The starting design was a nanobody (VHH) set against a largely helical face of an ABM domain-containing protein. All structures and binding outcomes here are predictions from modelled complexes, not measurements.

Target: MVSLEFDLSTESESDAFFGAFFKFVEAASIQDADSISVRSDPAGDHLTKVVTFEDELQADQFKTYWTQRRRWLGL

Starting nanobody: QVQLQESGGGLVQPGGSLTLSCAASGYTSGILEMGWFRQAPGKENEGVAAIDWGDGETTYADSVKGRFTISRDNAKDTVYLRMNSLKPEDTAIYYCASQNFYRGTGAINQYWGQGTQVTVSS

This is the structural model for those sequences.
């Protein structure tokens, strides 16, 4: 399993991030929803998200997808 | 693998309208989203509008909300940007962009068109 950390700037970006996460799960045809997860960092910043992926390929796919979504959203 | 071709740019007076088109060709079955960026002289590239290929959800930059409308034609793999109430500040090169998922490799790739100039001037 591979985890990536995403530091988000605002609640609006957090909402967009969750939207992107769910669209990615659907587009990648991930059938086992328990195999990929997102959580807030328990170290105290609710705008830091940790996503756990099955492997590095899936992690790289989501990172690529989110990077372009951020650009379209002006974030 | 995927080619994006913009059209519809040009010179228009303030308050006028233009519609941009972007046609995708090549391997288009993996399109996840398509949309537009723009770059004005001396400024950074900025997102303008995007549409999700799965559910049709649209996203707009705050500066264009209410004036610009993105739409798509699924049968033609084409996205449109209808631009109304144009302002001099909208003067830029407009680039079509897409994100595509490739099932064979598992890659997500971004593609960019060559750009089309929109000039809003009296």
């Amino acid at each position: 399993m591979v985890s990536l950390e995403f530091d988000l700037s605002t609640e609006s970006e957090s909402d967009a991030f969750f939207g992107a996460f769910f669209k990615f799960v659907e587009a990648a045809s991930i059938q086992d929803a328990d195999s990929i997860s997102v959580r807030s960092d328990p170290a105290g910043d609710h705008l830091t998200k940790v996503v756990t992926f099955e492997d590095e390929l899936q992690a790289d796919q989501f990172k690529t997808y989110w990077t372009q979504r951020r650009r379209w959203l002006g974030l | 693998q995927v080619q994006l071709q913009e059209s519809g740019g040009g010179l228009v007076q303030p308050g006028g309208s233009l519609t941009l088109s972007c046609a995708a060709s090549g391997y288009t079955s993996g399109i996840l989203e398509m949309g537009w960026f723009r770059q004005a002289p001396g400024k950074e590239n900025e997102g303008v509008a995007a549409i999700d290929w799965g559910d049709g959800e649209t996203t707009y930059a705050d500066s264009v909300k209410g004036r610009f409308t993105i739409s798509r034609d699924n049968a033609k793999d084409t996205v449109y940007l209808r631009m109304n109430s144009l302002k001099p500040e909208d003067t830029a090169i407009y680039y079509c962009a897409s994100q595509n998922f490739y099932r064979g490799t598992g890659a997500i790739n971004q593609y960019w068109g060559q750009g089309t100039q929109v000039t809003v001037s009296s």

Residues are numbered sequentially along each chain, not by an antibody scheme. The target's Trp72 lay against binder Glu33, Phe37, Ala50 and Ala97, and hydrogen-bonded to the framework backbone. Binder Glu33 formed a salt bridge with target Arg69, while Asp52, Asp55 and Glu57 of CDR2 gathered around target Lys23. CDR3 ran along the target helix bearing Gln61, Thr64, Tyr65 and Gln68.

## Asp52Arg and Ile108Tyr

With Asp52Arg and Ile108Tyr, predicted affinity was lower, and no reliable pose emerged. Arginine put a positive charge where aspartate had met target Lys23. Tyrosine may also have been too large for the spot Ile108 filled among target Phe24, Gln61, Thr64 and Tyr65. The starting design remained the current lead.

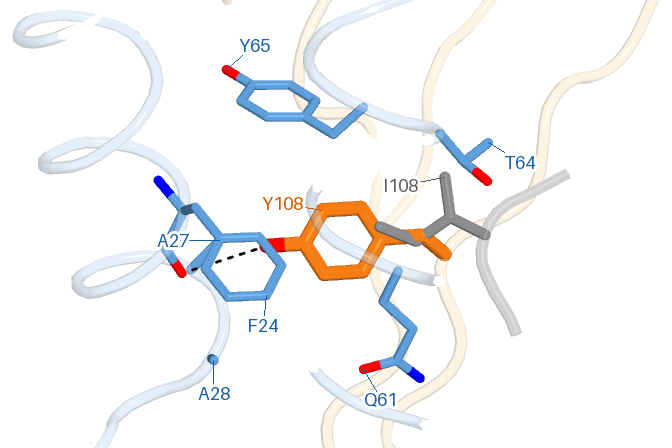
Ile108Tyr near target Phe24, Gln61, Thr64 and Tyr65, with the old side chain gray, the new one orange and target residues blue. Each close-up shows one of several predicted models, with close polar atoms joined by dashes; a bond that most other predictions lack is treated as absent in the text.

## Phe101Leu and Gln110Asn

Phe101Leu with Gln110Asn came out ahead in the prediction and became the current lead. Gln110 had only rested against target Gln68, whereas the shorter asparagine also hydrogen-bonded to it. Phe101 had grazed target Gln61, and leucine brushed Ala27 and Ala28 as well. Binder Gln99 moved its hydrogen bond from the backbone of target Tyr65 to that of Thr64. Either substitution could have supplied the gain.

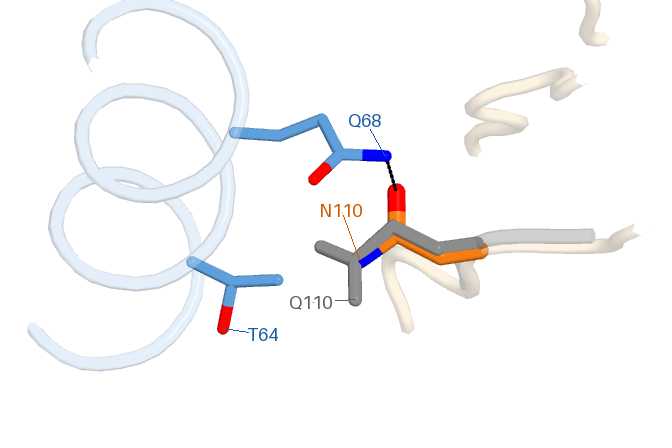
Gln110Asn beside target Thr64 and Gln68.

## Asp52Tyr and Asn110His

Predicted binding was much weaker with Asp52Tyr and Asn110His, and the placement was uncertain. Rings replaced two small polar side chains, plausibly crowding target Lys23 and Tyr65 at one site and spoiling the bond to Gln68 at the other.

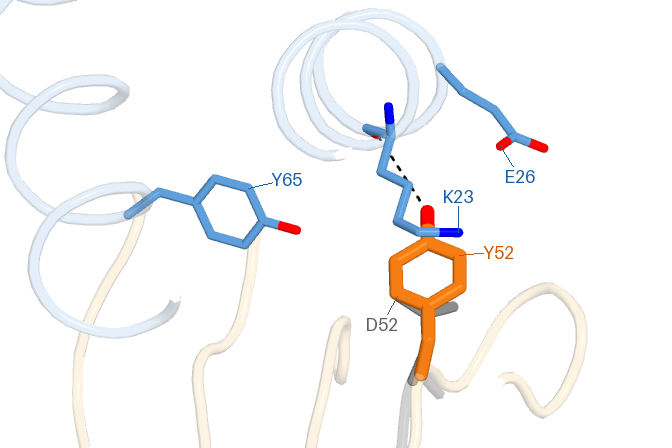
Asp52Tyr with target Lys23, Glu26 and Tyr65.

## Asp55Glu, Leu101Phe and Asn110Gln

Combining Asp55Glu, Leu101Phe and Asn110Gln put the mutant far behind in the prediction, without a trustworthy pose. Two substitutions restored starting residues, so in effect this was the starting design plus Asp55Glu. Beyond forfeiting the earlier gain, it may have misplaced the carboxylate that paired with target Lys23.

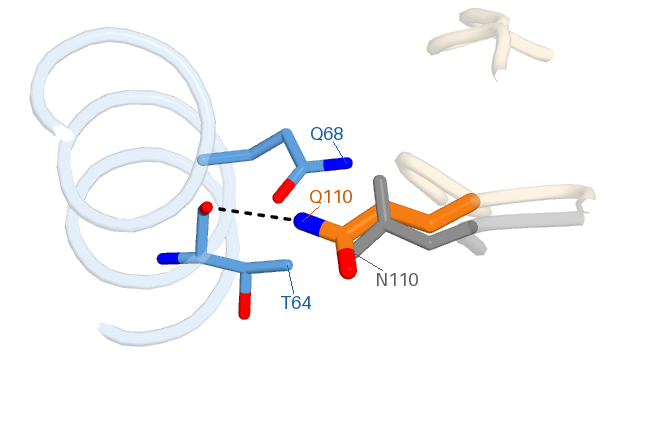
Asn110Gln next to target Thr64 and Gln68.

## Glu57Gly, Arg103Gln and Gly106Arg

The modelled interface deteriorated with Glu57Gly, Arg103Gln and Gly106Arg. Gly57 could not keep the salt bridge to target Lys23, and Gln103 lost arginine's hydrogen bond to the backbone of target Ala27. Arg106 retained the main-chain bond to target Gln61, but binder Asn110 lost its bond to Gln68. These polar losses probably account for the decline.

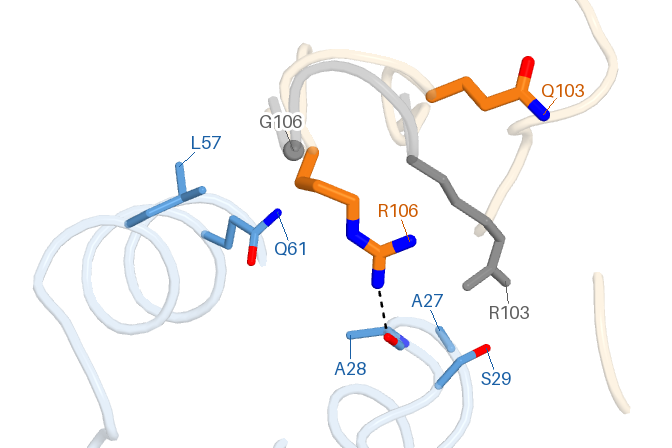
Gly106Arg and Arg103Gln with target Ala27, Ala28, Ser29, Leu57 and Gln61.

## Ala50Asp and Asp52Glu

Ala50Asp plus Asp52Glu gave far lower predicted affinity and no dependable pose. Ala50 had lain against target Trp72, where a carboxylate would likely pay heavily for shedding its water. Glu52 kept the charge near target Lys23 but changed its reach.

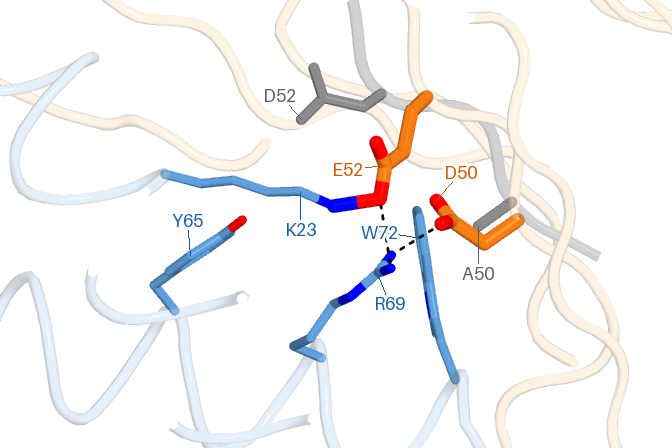
Ala50Asp and Asp52Glu among target Lys23, Tyr65, Arg69 and Trp72.

## Gly35Met and Leu101Trp

For Gly35Met with Leu101Trp, predicted binding was much weaker and the pose unresolved. Gly35 had just touched target Trp72, so a side chain there might take the indole's space. Trp101 also added bulk where leucine had skimmed target Ala27, Ala28 and Gln61.

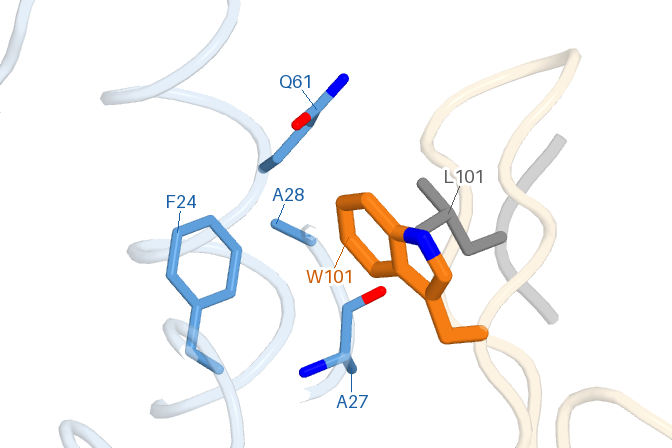
Leu101Trp near target Phe24, Ala27, Ala28 and Gln61.

## Leu32Ile, Gly35Arg and Gly106Asn

The mutant carrying Leu32Ile, Gly35Arg and Gly106Asn fell well behind in the prediction and could not be placed reliably. I suspect Arg35, long and charged beside target Trp72. However, the residues that had contacted target Tyr65 and Gln61, Leu32 and Gly106, changed too.

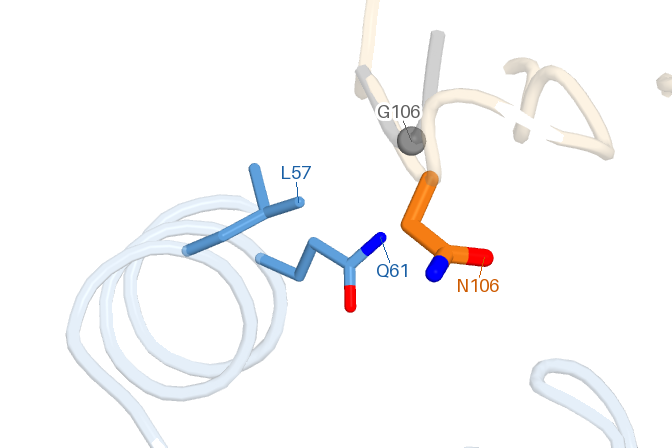
Gly106Asn, laid onto the earlier design's pose, with target Leu57 and Gln61.

## Glu33Gly, Leu101Pro and Ile108Met

Glu33Gly, Leu101Pro and Ile108Met sharply lowered predicted affinity, leaving the pose in doubt. Glycine removed the side chain that had paired with target Arg69 and covered Trp72. Proline may have distorted CDR3, and flexible methionine may have fitted target Phe24, Gln61 and Thr64 less well than isoleucine.

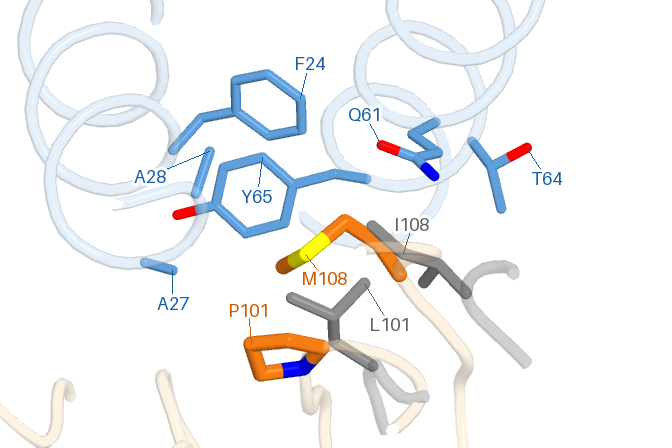
Ile108Met and Leu101Pro with target Phe24, Ala27, Ala28, Gln61, Thr64 and Tyr65.

## Thr58Ile, Leu101Lys and Asn110Met

Predicted binding was weaker with Thr58Ile, Leu101Lys and Asn110Met. Position 58 made no lasting contact either way, and Lys101 grazed only target Ala27. Met110 lay against target Gln68 and Trp72 but gave up asparagine's hydrogen bond, while binder Gln99 lost its bond to Thr64. The extra nonpolar contact apparently did not compensate.

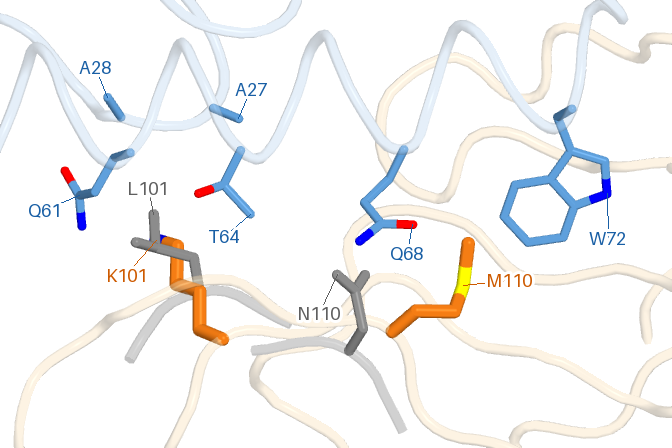
Asn110Met and Leu101Lys with target Ala27, Ala28, Gln61, Thr64, Gln68 and Trp72.

## Tyr102Phe, Gly104Ser and Ala107Ile

The modelled interface improved with Tyr102Phe, Gly104Ser and Ala107Ile, making this the current lead. Positions 102 and 104 stayed clear of the target, but Ile107 lightly reached target Leu57 and Gln61, which alanine had not. The main-chain bond to Gln61 passed from binder Gly106 to Ile108, and Asp52 settled against target Lys23. A subtly reseated CDR3 may explain the gain.

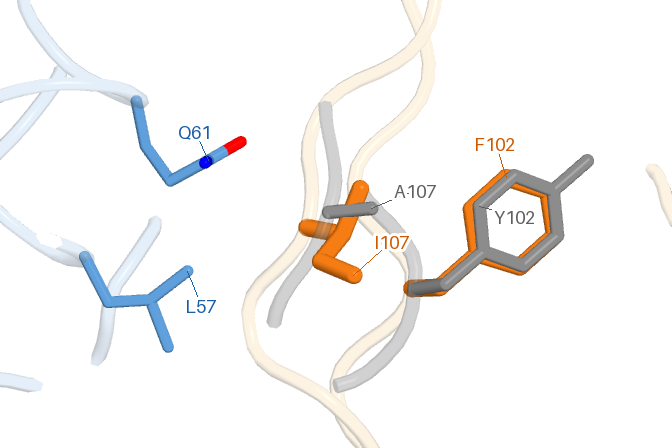
Ala107Ile and Tyr102Phe near target Leu57 and Gln61.

## Asn100Ser and Asn110Glu

Asn100Ser together with Asn110Glu came out far behind in the prediction, with no convincing pose. Asn100 had made no persistent contact, so suspicion falls on the longer, charged Glu110 against target Gln68, though an effect on loop shape is also possible.

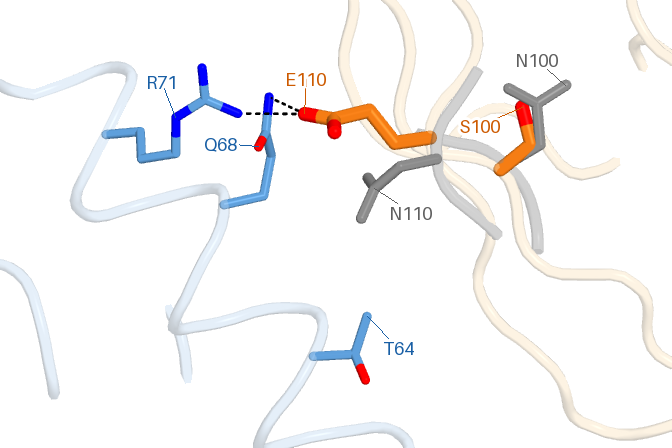
Asn110Glu and Asn100Ser with target Thr64, Gln68 and Arg71.

## Leu101Lys, Arg103Lys and Asn110Leu

Predicted affinity was much lower for Leu101Lys, Arg103Lys and Asn110Leu, and the pose was unreliable. Leu101 had rested on target Ala27, while Arg103 had bonded to the Ala27 backbone and Ser29, an arrangement that lysine's single amino group might not reproduce. Leu110 offered target Gln68 no polar side-chain partner.

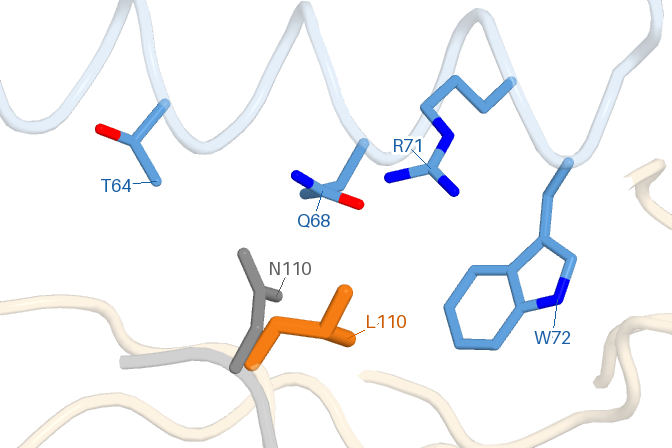
Asn110Leu near target Thr64, Gln68, Arg71 and Trp72.

## Gly35Tyr and Leu101Gly

With Gly35Tyr and Leu101Gly, the modelled interface deteriorated severely and no pose was credible. Tyrosine probably competed with target Trp72 for room, while glycine removed the side chain lying on target Ala27.

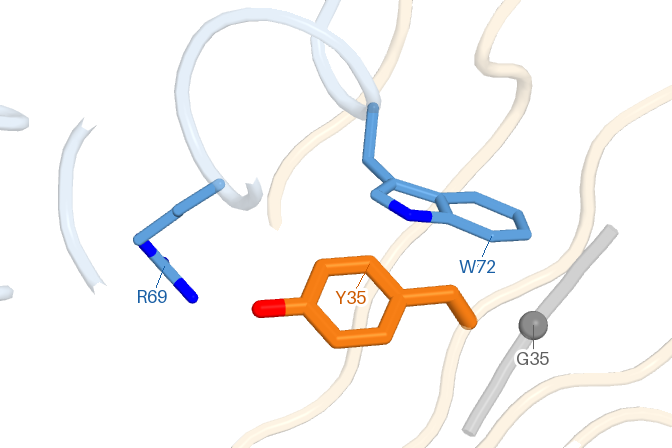
Gly35Tyr beside target Arg69 and Trp72.

## Glu33Pro, Thr59Val and Gly106Ala

Glu33Pro, Thr59Val and Gly106Ala made predicted binding far weaker, with the placement unsettled. Target Arg69 lost both the carboxylate of Glu33 and the hydroxyl of Thr59 as partners. Proline may also have bent CDR1 beside target Trp72. Ala106 added just a methyl near target Gln61.

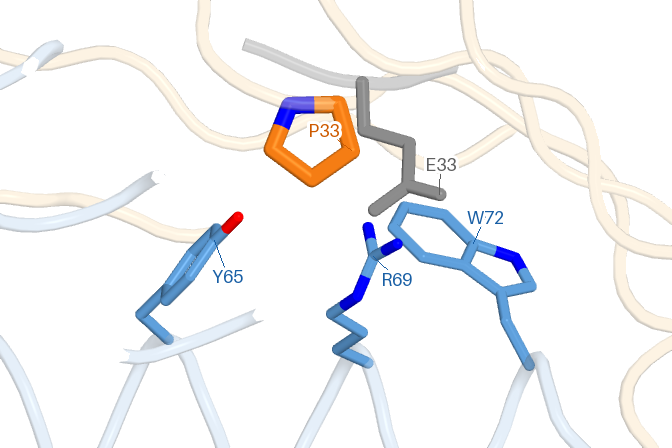
Glu33Pro with target Tyr65, Arg69 and Trp72.

## Glu33Leu, Ala50Met and Thr59His

Predicted affinity was essentially unchanged by Glu33Leu, Ala50Met and Thr59His, so the current lead stayed. Target Arg69 again lost both polar partners, but binder Asp52 shifted from Lys23 to form a salt bridge with it and a hydrogen bond with Tyr65. Leu33 and Met50 both lay against target Arg69 and Trp72, and His59 stayed on Leu73. Nonpolar cover and a replacement salt bridge seem to have balanced the losses.

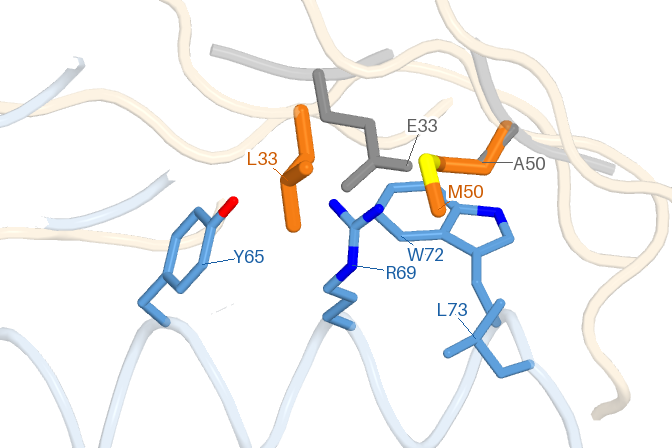
Glu33Leu and Ala50Met among target Tyr65, Arg69, Trp72 and Leu73.

## Gly35Ala and Asp52Gly

The pairing of Gly35Ala and Asp52Gly dropped far behind in the prediction and lacked a secure pose. Gly52 removed a salt bridge to target Lys23. Even a methyl at position 35 may have crowded target Trp72, but the two effects cannot be separated.

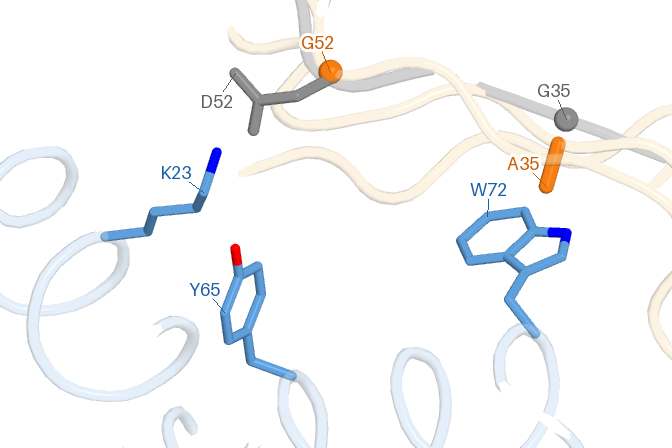
Asp52Gly and Gly35Ala, laid onto the earlier design's pose, with target Lys23, Tyr65 and Trp72.

## Leu101Phe and Ile107Ala

Leu101Phe and Ile107Ala, both returns to starting residues, gave much weaker predicted binding. Position 101 left target Ala27 and position 107 left Leu57, each only grazing Gln61. Binder Gln99 lost its bond to target Thr64, and the Gln61 bond moved back from Ile108 to Gly106. The two aliphatic side chains, singly or together, probably helped seat CDR3.

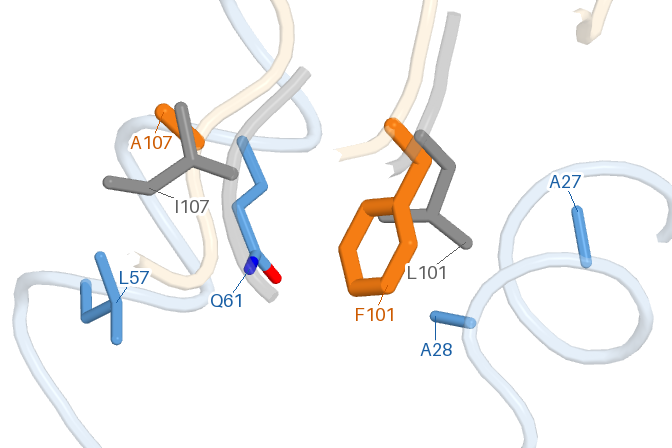
Leu101Phe and Ile107Ala near target Ala27, Ala28, Leu57 and Gln61.

## Thr59Ser, Asn100Val and Gly106Gln

Thr59Ser, Asn100Val and Gly106Gln raised predicted affinity, and the mutant became the current lead. Gln106 lightly touched target Ala28 and Leu57 as well as Gln61, which alone had met glycine. Val100 made no lasting contact, and Ser59 lost threonine's hydrogen bond to target Arg69 and loosened on Leu73. Binder Gln99 returned to the backbone of target Tyr65. These contacts do not clearly explain the gain.

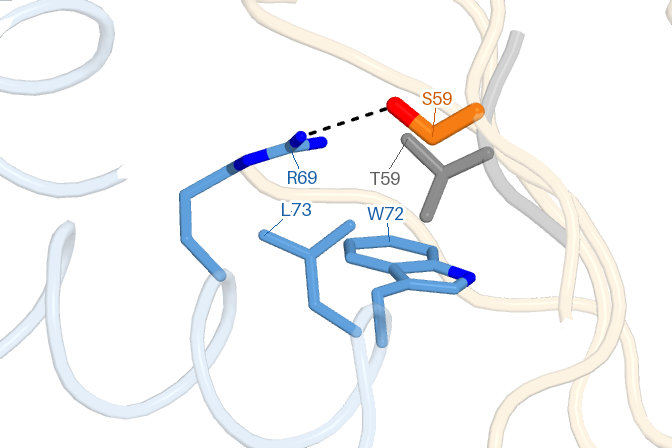
Thr59Ser beside target Arg69, Trp72 and Leu73.

## What the predictions favor

That mutant was the best overall, far ahead of the start in the prediction, although its modelled interface was only moderately certain. It carried Thr59Ser, Asn100Val, Phe101Leu, Tyr102Phe, Gly104Ser, Gly106Gln, Ala107Ile and Gln110Asn.

Final nanobody: QVQLQESGGGLVQPGGSLTLSCAASGYTSGILEMGWFRQAPGKENEGVAAIDWGDGETSYADSVKGRFTISRDNAKDTVYLRMNSLKPEDTAIYYCASQVLFRSTQIINNYWGQGTQVTVSS

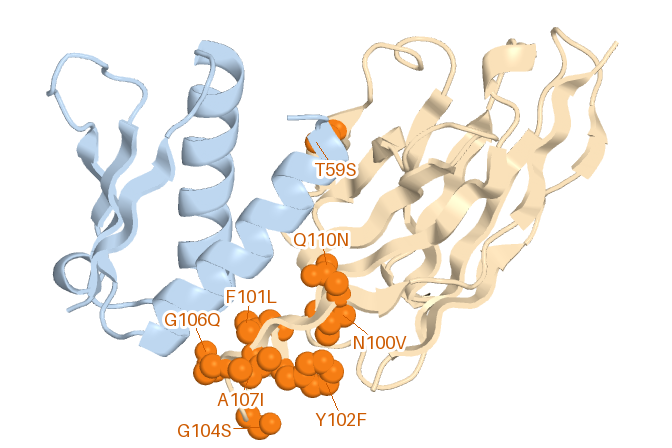
The final complex, with the target pale blue, the binder pale orange and side chains that differ from the start as orange spheres.

Because substitutions always came in groups, preferences at single positions are inferences. The predictions favor an open, largely nonpolar seat for target Trp72, made from binder Gly35, Phe37, Ala50 and Ala97. They also favor acidic partners for the target's basic residues: Asp52, Asp55 and Glu57 around Lys23, and Glu33 at Arg69. Leucine at 33 was tolerated in a mutant where Asp52 took over that salt bridge.

In CDR3, the models prefer aliphatic Leu101, Ile107 and Ile108 along the target patch formed by Phe24, Ala27, Leu57 and Gln61. Polar anchors complete the fit, with Gln99 and Arg103 bonding to the target backbone and the short amide of Asn110 meeting target Gln68. The predictions argue against any side chain at binder position 35, replacing Asp52, a charge at 50, glycine or proline at 33 or 101, and larger or nonpolar residues at 110.